# Minibinder mutations against a Cyclobacterium RelE/ParE toxin

The binder covered a mostly helical surface of a type II toxin-antitoxin system RelE/ParE family toxin from Cyclobacterium. Hydrophobic and charged side chains shared this surface, with a strand along its edge. No experimental measurements were used; the structures and binding effects are computational predictions.

Target sequence: MKLKTIWSLEAIYEFEAICEYWDKRNNSNLYSRKLFKLTQEVIKIIEKHPKLGVNSNSANIKMRLVENNYYLIYKICDEHIEILKFWDTRQNPKKRKFKKNER

Starting binder, 79 residues: MSENEKLIKEVKKIAMEALGGDLEDPSQADKYKKTIKILRAILKKITENSESGKRLRELLEQSIERLEAQLRMMRYAQN

Predicted structure:
């Protein structure tokens, strides 16, 4: 049976912040729309096979990669799946820029 | 078993059913808007200053905020 997916406010804000960053940098929302579509495709996989994600500290909290650079972290609940976080796996472009001077 | 606690359970049910909709389904925006309108109507009628009334008001405000945020995300689906 397929579970429904709900986004936490924190995950929505994280996703929007990433989209706003790219919208400004690209002066276009084309990448943000692509990222949204790819994210929904990953969510549909999670809804069909929720336990196949990569484990975290808890058996009910798992994660899956989106677009090679972002993690969807989700919780398997009794009646639904909750998206807890959406964030960059390795780099934030702003953080990488600041780290150049740390030698 | 207060009236406010029965309403709290019903509001949670209504919000969860709407929040679980498919963000790529164009009809979902109407469902969010209708649910938000219902929850705002309930919020407007709560005038009591009891502990359960405060909890119900907070739940309604949080539920509306989540629904509005998910509705906002749908702007990326329309291409």
């Amino acid at each position: 049976m397929k579970l429904k997916t709900i986004w936490s406010l924190e995950a929505i804000y994280e996703f929007e912040a990433i989209c706003e960053y790219w919208d400004k940098r690209n002066n276009s929302n084309l990448y943000s729309r692509k990222l949204f579509k790819l994210t929904q495709e990953v969510i549909k996989i999670i809804e069909k096979h929720p336990k196949l994600g990569v484990n975290s500290n808890s058996a009910n909290i798992k994660m899956r990669l989106v677009e090679n650079n972002y993690y969807l972290i989700y919780k398997i609940c009794d009646e639904h799946i909750e998206i807890l976080k959406f964030w960059d796996t390795r780099q934030n472009p702003k953080k990488r820029k600041f780290k150049k001077n740390e030698r | 078993m207060s009236e406010n606690e029965k309403l709290i359970k019903e509001v949670k049910k209504i919000a969860m059913e709407a929040l679980g909709g498919d963000l790529e389904d164009p009809s979902q925006a109407d469902k969010y808007k209708k649910t938000i309108k219902i929850l705002r109507a309930i919020l407007k009628k709560i005038t009591e200053n009891s502990e359960s009334g405060k909890r119900l008001r907070e739940l309604l405000e949080q539920s509306i905020e989540r629904l509005e945020a998910q509705l906002r995300m749908m702007r990326y689906a329309q291409n």

Helix 3 of the binder lay across the target's helices, helix 1 met the strand at target Ile6, and the loop after helix 1 reached target Phe36 and Gln40. Each variant was made from, and compared with, the best design so far. Mutated residues are always the binder's.

## E24I/A69E/R75Y

Glu24 lay against target Gln40, Ala69 against target Ile12, and Arg75 formed a salt bridge with target Glu16. Where these mutations were made, predicted affinity plunged. No reliable complex emerged. Forcing a carboxylate against Ile12 was a plausible cause, though not an isolated one.

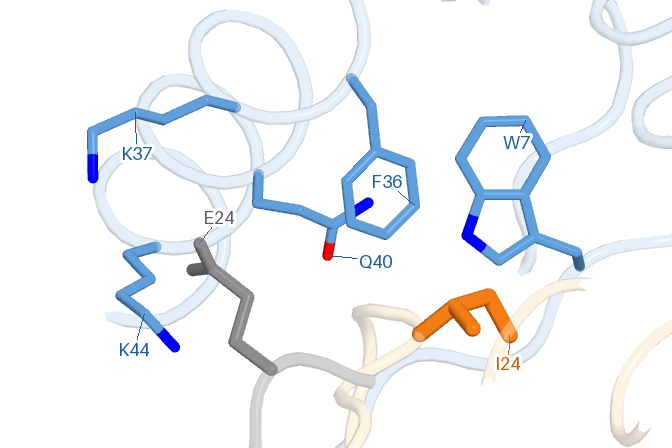
E24I overlaid on the earlier pose near target Phe36, Gln40 and Lys44, with the old side chain gray, the new one orange and target residues blue. These views use one predicted model apiece and draw its polar contacts as dashes; the discussion ignores those that don't recur across predictions.

## E24D/R75W/N79L

Glu24 and Arg75 met target Gln40 and Glu16, while Asn79 grazed target Arg33. As for this variant, it ended up binding far worse in the prediction. Asp24 paired with target Lys44 and Leu79 packed on Arg33, but Trp75 only brushed target Asn29. Losing the positive charge beside Glu16 may have contributed; binder Arg66 also lost its salt bridge to target Glu82.

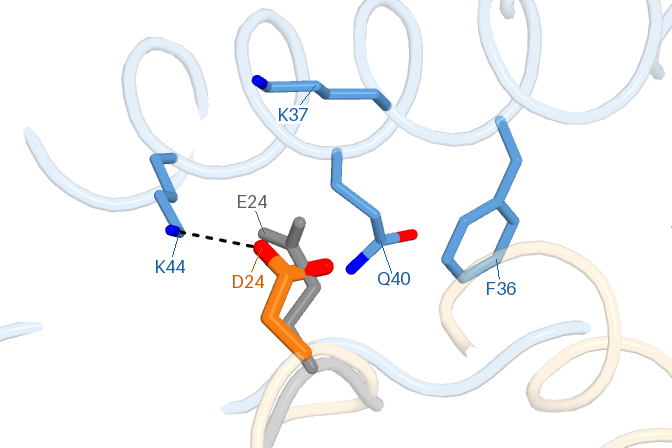
E24D beside target Gln40 and Lys44.

## G20A/R66H/Q78E

Gly20 skimmed target Lys4, Thr5 and Ile6, and Gln78 grazed target Arg33. Arg66 hydrogen-bonded to the target's Trp7 backbone and met its Leu9 and Glu82. Predicted affinity following these mutations turned out higher, and they were kept.

Ala20 packed on Ile6, while Glu78 remained peripheral. His66 gave up the salt bridge but retained the hydrogen bond and added target Ser8. Binder Gln70 also reached target Ile12. Closer packing along the strand probably helped.

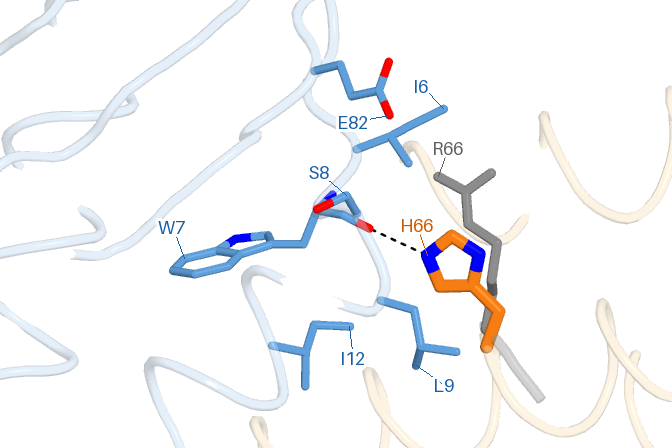
R66H among target Trp7, Ser8, Leu9 and Glu82.

## E65I/M73A/Y76K

Glu65 touched target Leu9 and hydrogen-bonded to target Tyr13. Met73 nestled among target Trp7, Ile12, Phe15 and Phe36. Tyr76 covered target Cys19, Ser32, Arg33 and Phe36 and hydrogen-bonded to target Asp23. The computed verdict was strongly destabilizing for binding. The binder had no dependable placement, perhaps because alanine and lysine could not replace the broad packing of methionine and tyrosine.

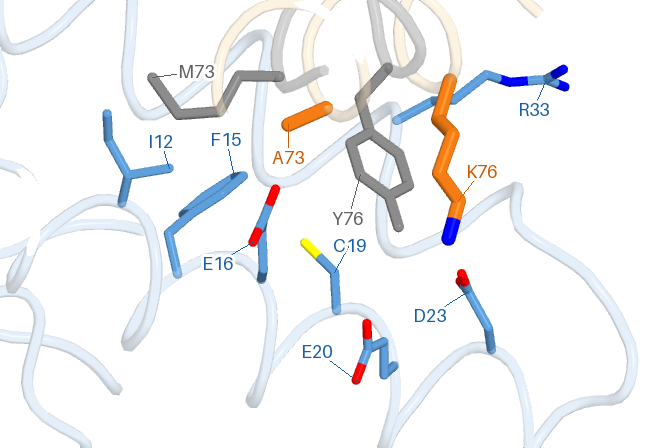
Y76K and M73A overlaid on the earlier pose near target Ile12, Phe15, Cys19 and Asp23.

## L23Y/E65D/M73E

Leu23 rested on target Phe36, Glu65 met target Leu9 and Tyr13, and Met73 occupied the hydrophobic cluster. With these mutations, modelled affinity fell sharply. The docking was too uncertain to assign contacts. Burying a charge at 73 was a likely liability, although the other mutations could have contributed.

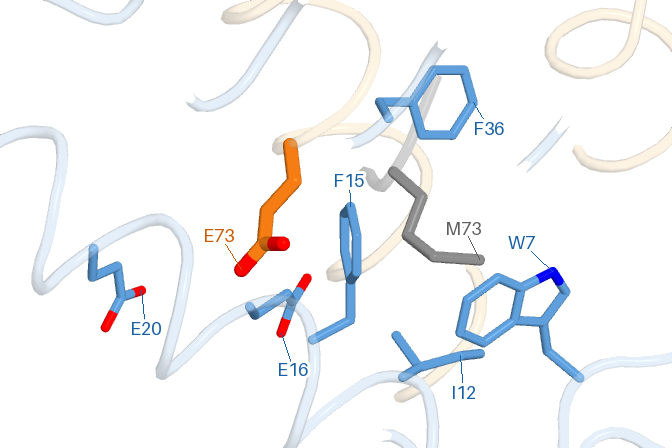
M73E overlaid on the earlier pose among target Trp7, Ile12, Phe15 and Phe36.

## E24R/Y76F/E78W

Glu24 touched target Gln40, Tyr76 hydrogen-bonded to target Asp23, and Glu78 grazed target Arg33. This variant ended up binding worse in the model. Phe76 kept aromatic packing but lacked the hydroxyl for Asp23, Arg24 approached the like-charged target Lys44, and Trp78 found no lasting partner. Both the missing bond and the repulsion may have mattered.

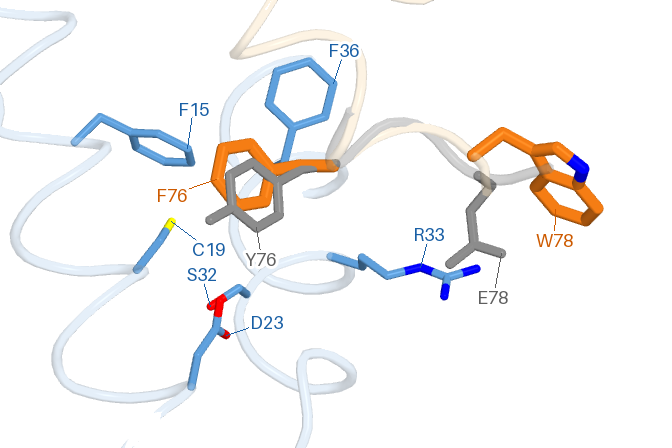
Y76F and E78W with target Cys19, Asp23, Arg33 and Phe36.

## H66L/A77K/E78R

His66 bonded to the target's Trp7 backbone, Ala77 sat on target Phe36, and Glu78 skimmed target Arg33. Expected affinity turned out lower. Lys77 and Arg78 kept their predecessors' partners, but Leu66 touched only target Leu9, and binder Gln70 lost target Trp7 and Ile12. Leucine's inability to hydrogen-bond through its side chain may have loosened this edge.

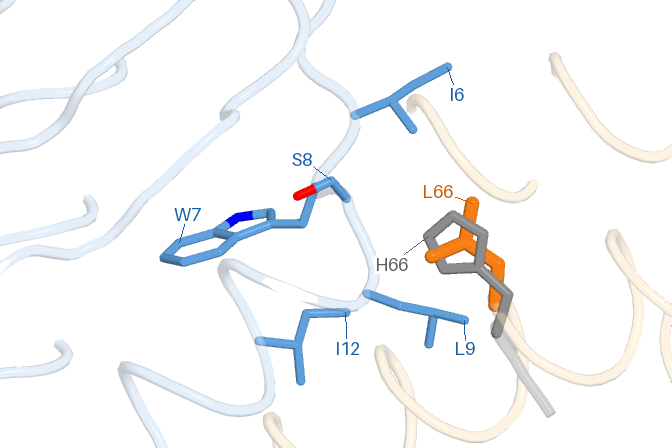
H66L beside target Trp7, Ser8 and Leu9.

## M16A/L23P

Met16 packed against target Ile6 and His80, and Leu23 against target Phe36. The predicted verdict was neutral for binding, and the pair was not kept. Pro23 maintained the Phe36 contact, whereas Ala16 hardly reached Ile6 and binder Gln70 lost its hydrogen bond to the target's Trp7 backbone. Those contacts appeared dispensable here, unless proline offset their loss.

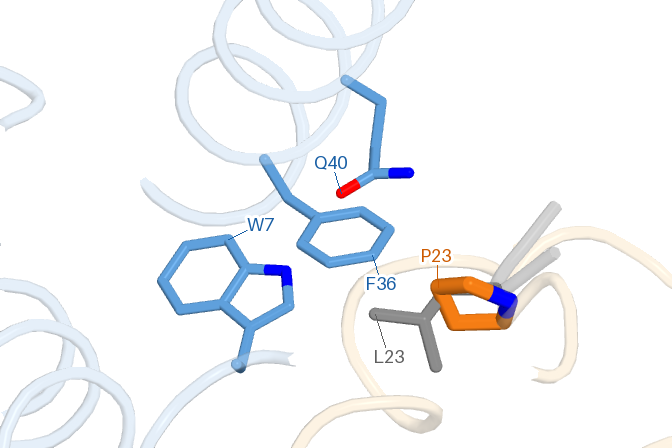
L23P near target Trp7, Phe36 and Gln40.

## L23P/E24L/Q70M

Leu23 touched target Phe36 and Glu24 target Gln40, while Gln70 met the target's Ile12 and Trp7 backbone. Where these mutations were made, predicted affinity climbed, and all were carried forward.

Pro23 and Leu24 each packed on both Phe36 and Gln40. Met70 traded the hydrogen bond for packing on Trp7 and kept Ile12. Since proline had brought no gain alongside M16A, the added nonpolar surface at 24 and 70 was the likelier explanation.

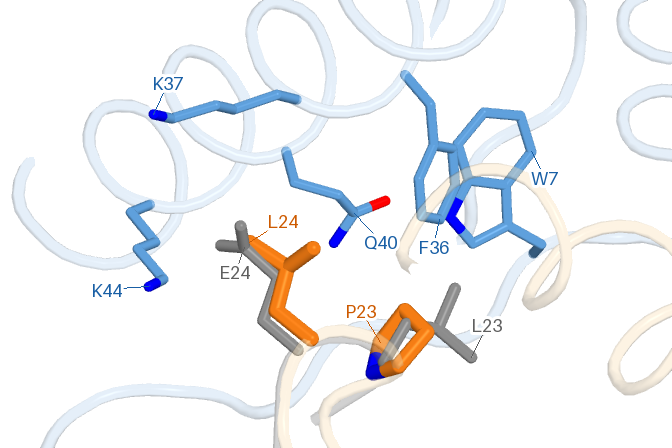
E24L and L23P beside target Phe36 and Gln40.

## A18I/E58N

Neither Ala18 nor Glu58 had a persistent target contact. The variant ended up with far worse predicted binding. The new side chains also stayed off the target, yet binder Met16 lost target Ile6, and Pro23 moved from target Phe36 and Gln40 to Trp7. Bulky isoleucine may have displaced helix 1 and its loop, but the contacts did not establish a cause.

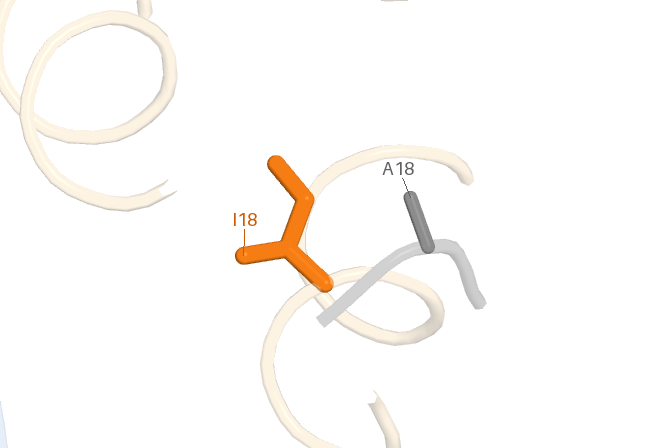
A18I with the old binder overlaid on the new pose and no target residue close enough to draw.

## K9E/T35A/A41G

Lys9 in helix 1 and Thr35 and Ala41 in helix 2 made no steady contact with the target. Computed affinity turned out essentially unchanged, and the variant was set aside. The replacements stayed clear of the interface too, which probably explained the tolerance.

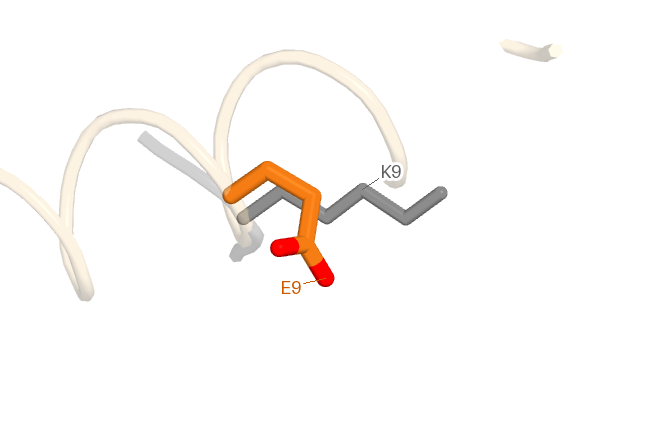
K9E, with no target residue near enough to show.

## M16I/A20S/M70A

Met16 packed on target Ile6, Ala20 on target Lys4 and Ile6, and Met70 on target Trp7 and Ile12. The modelled verdict was heavily destabilizing for binding. Ile16 left the target, Ser20 only skimmed the strand, and Ala70 scarcely reached Ile12. Binder Pro23 and Met73 also lost target Phe36, suggesting that thinner packing had let the interface shift.

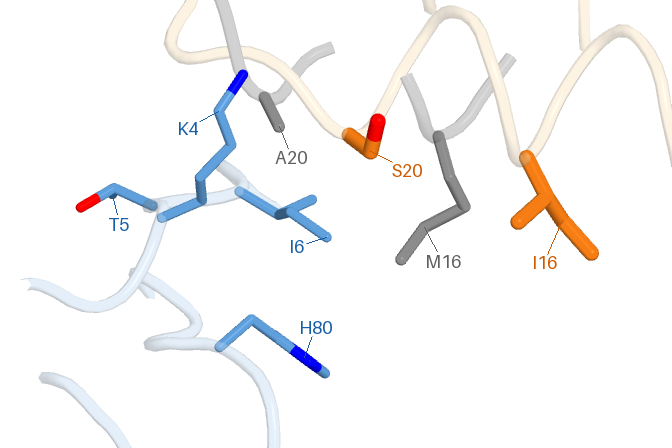
A20S and M16I near target Lys4, Thr5, Ile6 and His80.

## L19A/L24I/A77G

Leu19 rested on target Ile6, Leu24 on target Phe36 and Gln40, and Ala77 on Phe36. With these mutations, predicted affinity dropped. Ala19 and Gly77 only grazed the target, and Ile24 lost Gln40. Reduced packing was the likely cost, and glycine may also have weakened helix 3.

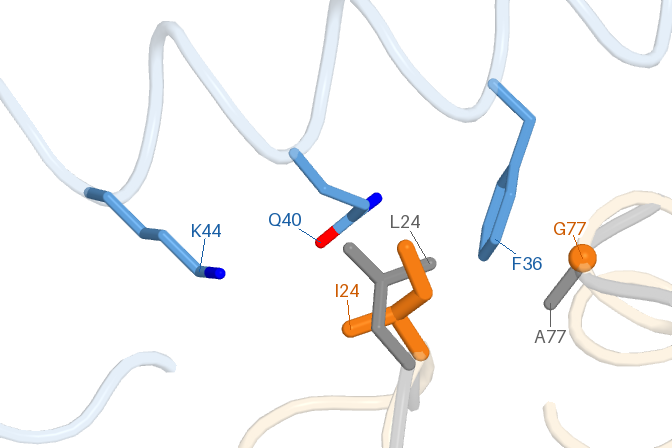
L24I and A77G beside target Phe36 and Gln40.

## S27E/L60V

Ser27 in helix 2 and Leu60 in helix 3 had no regular target partners. The variant ended up binding about as well as before in the model and was not adopted. Neither replacement engaged the target. Binder Arg75 regained a salt bridge to target Glu16, evidently without a net benefit.

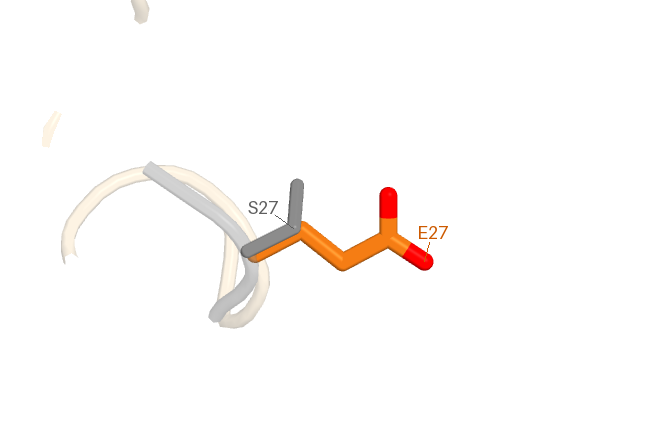
S27E, with no target residue within drawing range.

## M70F/Y76M

Met70 packed on target Trp7 and Ile12, while Tyr76 spanned target Cys19, Asp23, Ser32, Arg33 and Phe36. Predicted affinity turned out much lower. Phe70 kept the same partners, but Met76 touched only target Glu16 and Cys19. Losing tyrosine's ring and hydroxyl was the more apparent cause, although crowding by Phe70 could not be excluded.

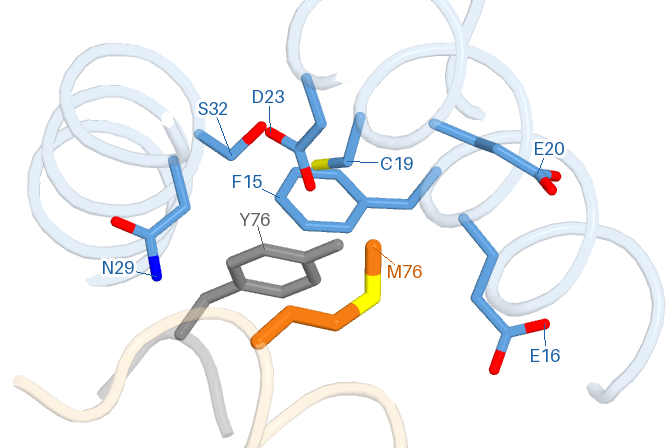
Y76M near target Glu16, Cys19, Asp23 and Ser32.

## Y32L/K44A

The binder's Tyr32 and Lys44, both in helix 2, had no sustained target contacts. The computed verdict was stabilizing for binding, and both mutations were kept. Neither new side chain engaged the target, but binder Arg72 and Met73 gained packing on target Glu16, and Met73 added a backbone hydrogen bond to it. Helix 3 may have settled differently, though the contacts did not show why.

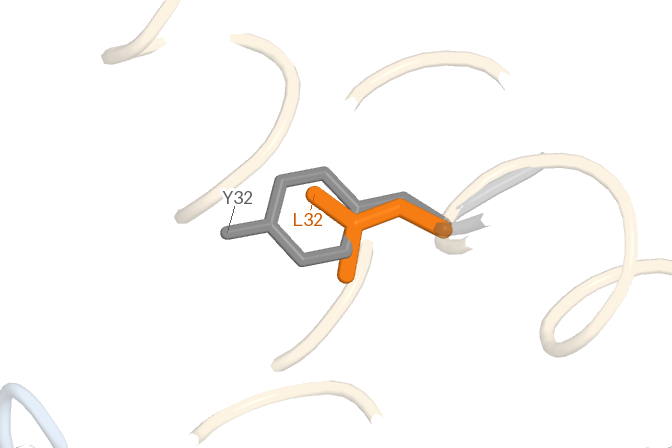
Y32L, with no target residue close enough to include.

## P23S/M73W/N79E

Pro23 packed on target Phe36 and Gln40, Met73 joined the hydrophobic cluster and target Glu16, and Asn79 grazed target Arg33 and Lys37. Where these mutations were made, expected affinity fell steeply. Glu79 paired with Arg33, but Ser23 lost Phe36, and Trp73 lost target Ile12 and Glu16. Binder Leu19 left target Ile6, and Arg75 lost its Glu16 salt bridge. The rigid indole may have fitted poorly while serine loosened the loop.

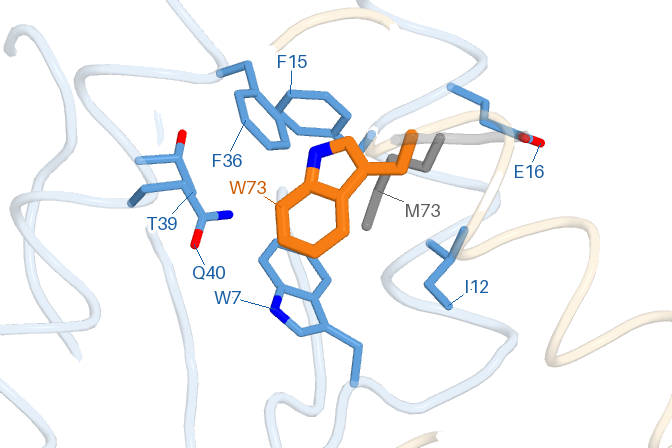
M73W among target Trp7, Ile12, Phe15, Glu16 and Phe36.

## What the predictions favored at this site

The best design combined G20A/L23P/E24L/Y32L/K44A/R66H/Q70M/Q78E. It had a confidently modelled interface and far better predicted binding than the start.

Final binder: MSENEKLIKEVKKIAMEALAGDPLDPSQADKLKKTIKILRAILAKITENSESGKRLRELLEQSIEHLEAMLRMMRYAEN

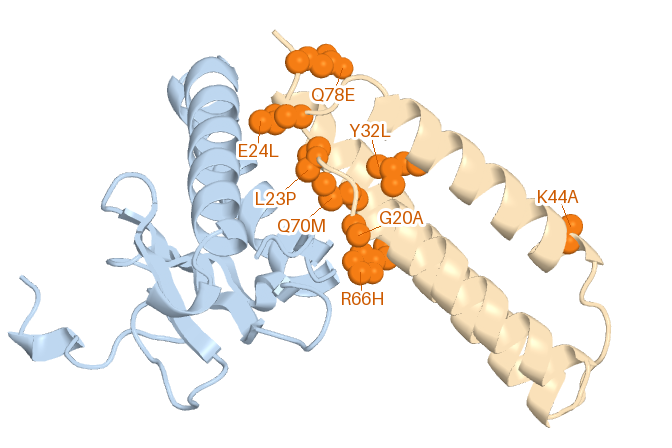
The final complex, with the target pale blue, the binder pale orange and side chains differing from the start as orange spheres.

The predictions favored flexible nonpolar side chains, Met70 and Met73, against the target's hydrophobic center of Trp7, Ile12, Phe15 and Phe36, flanked by small Ala69 and Ala77. Position 76 suited tyrosine, offering a ring for packing and a hydroxyl for target Asp23. Nonpolar Pro23 and Leu24 covered target Phe36 and Gln40, while Leu19, Ala20 and the apparently less essential Met16 covered target Ile6.

Around this center, the favored design used polar partners: His66 for the target's Trp7 and Leu9 backbone, Glu65 for target Tyr13, Arg72 for target Glu16, and Arg75 for both Glu16 and Glu20.

Because mutations came in groups, individual preferences remained inferences. The predictions argued against acidic residues at 69 or 73, shrinking 70 or 73, tryptophan at 73, replacing Tyr76 or Arg75, and positive charge near target Lys44. They also cautioned against relying on peripheral salt bridges or assuming that positions off the interface were free to change.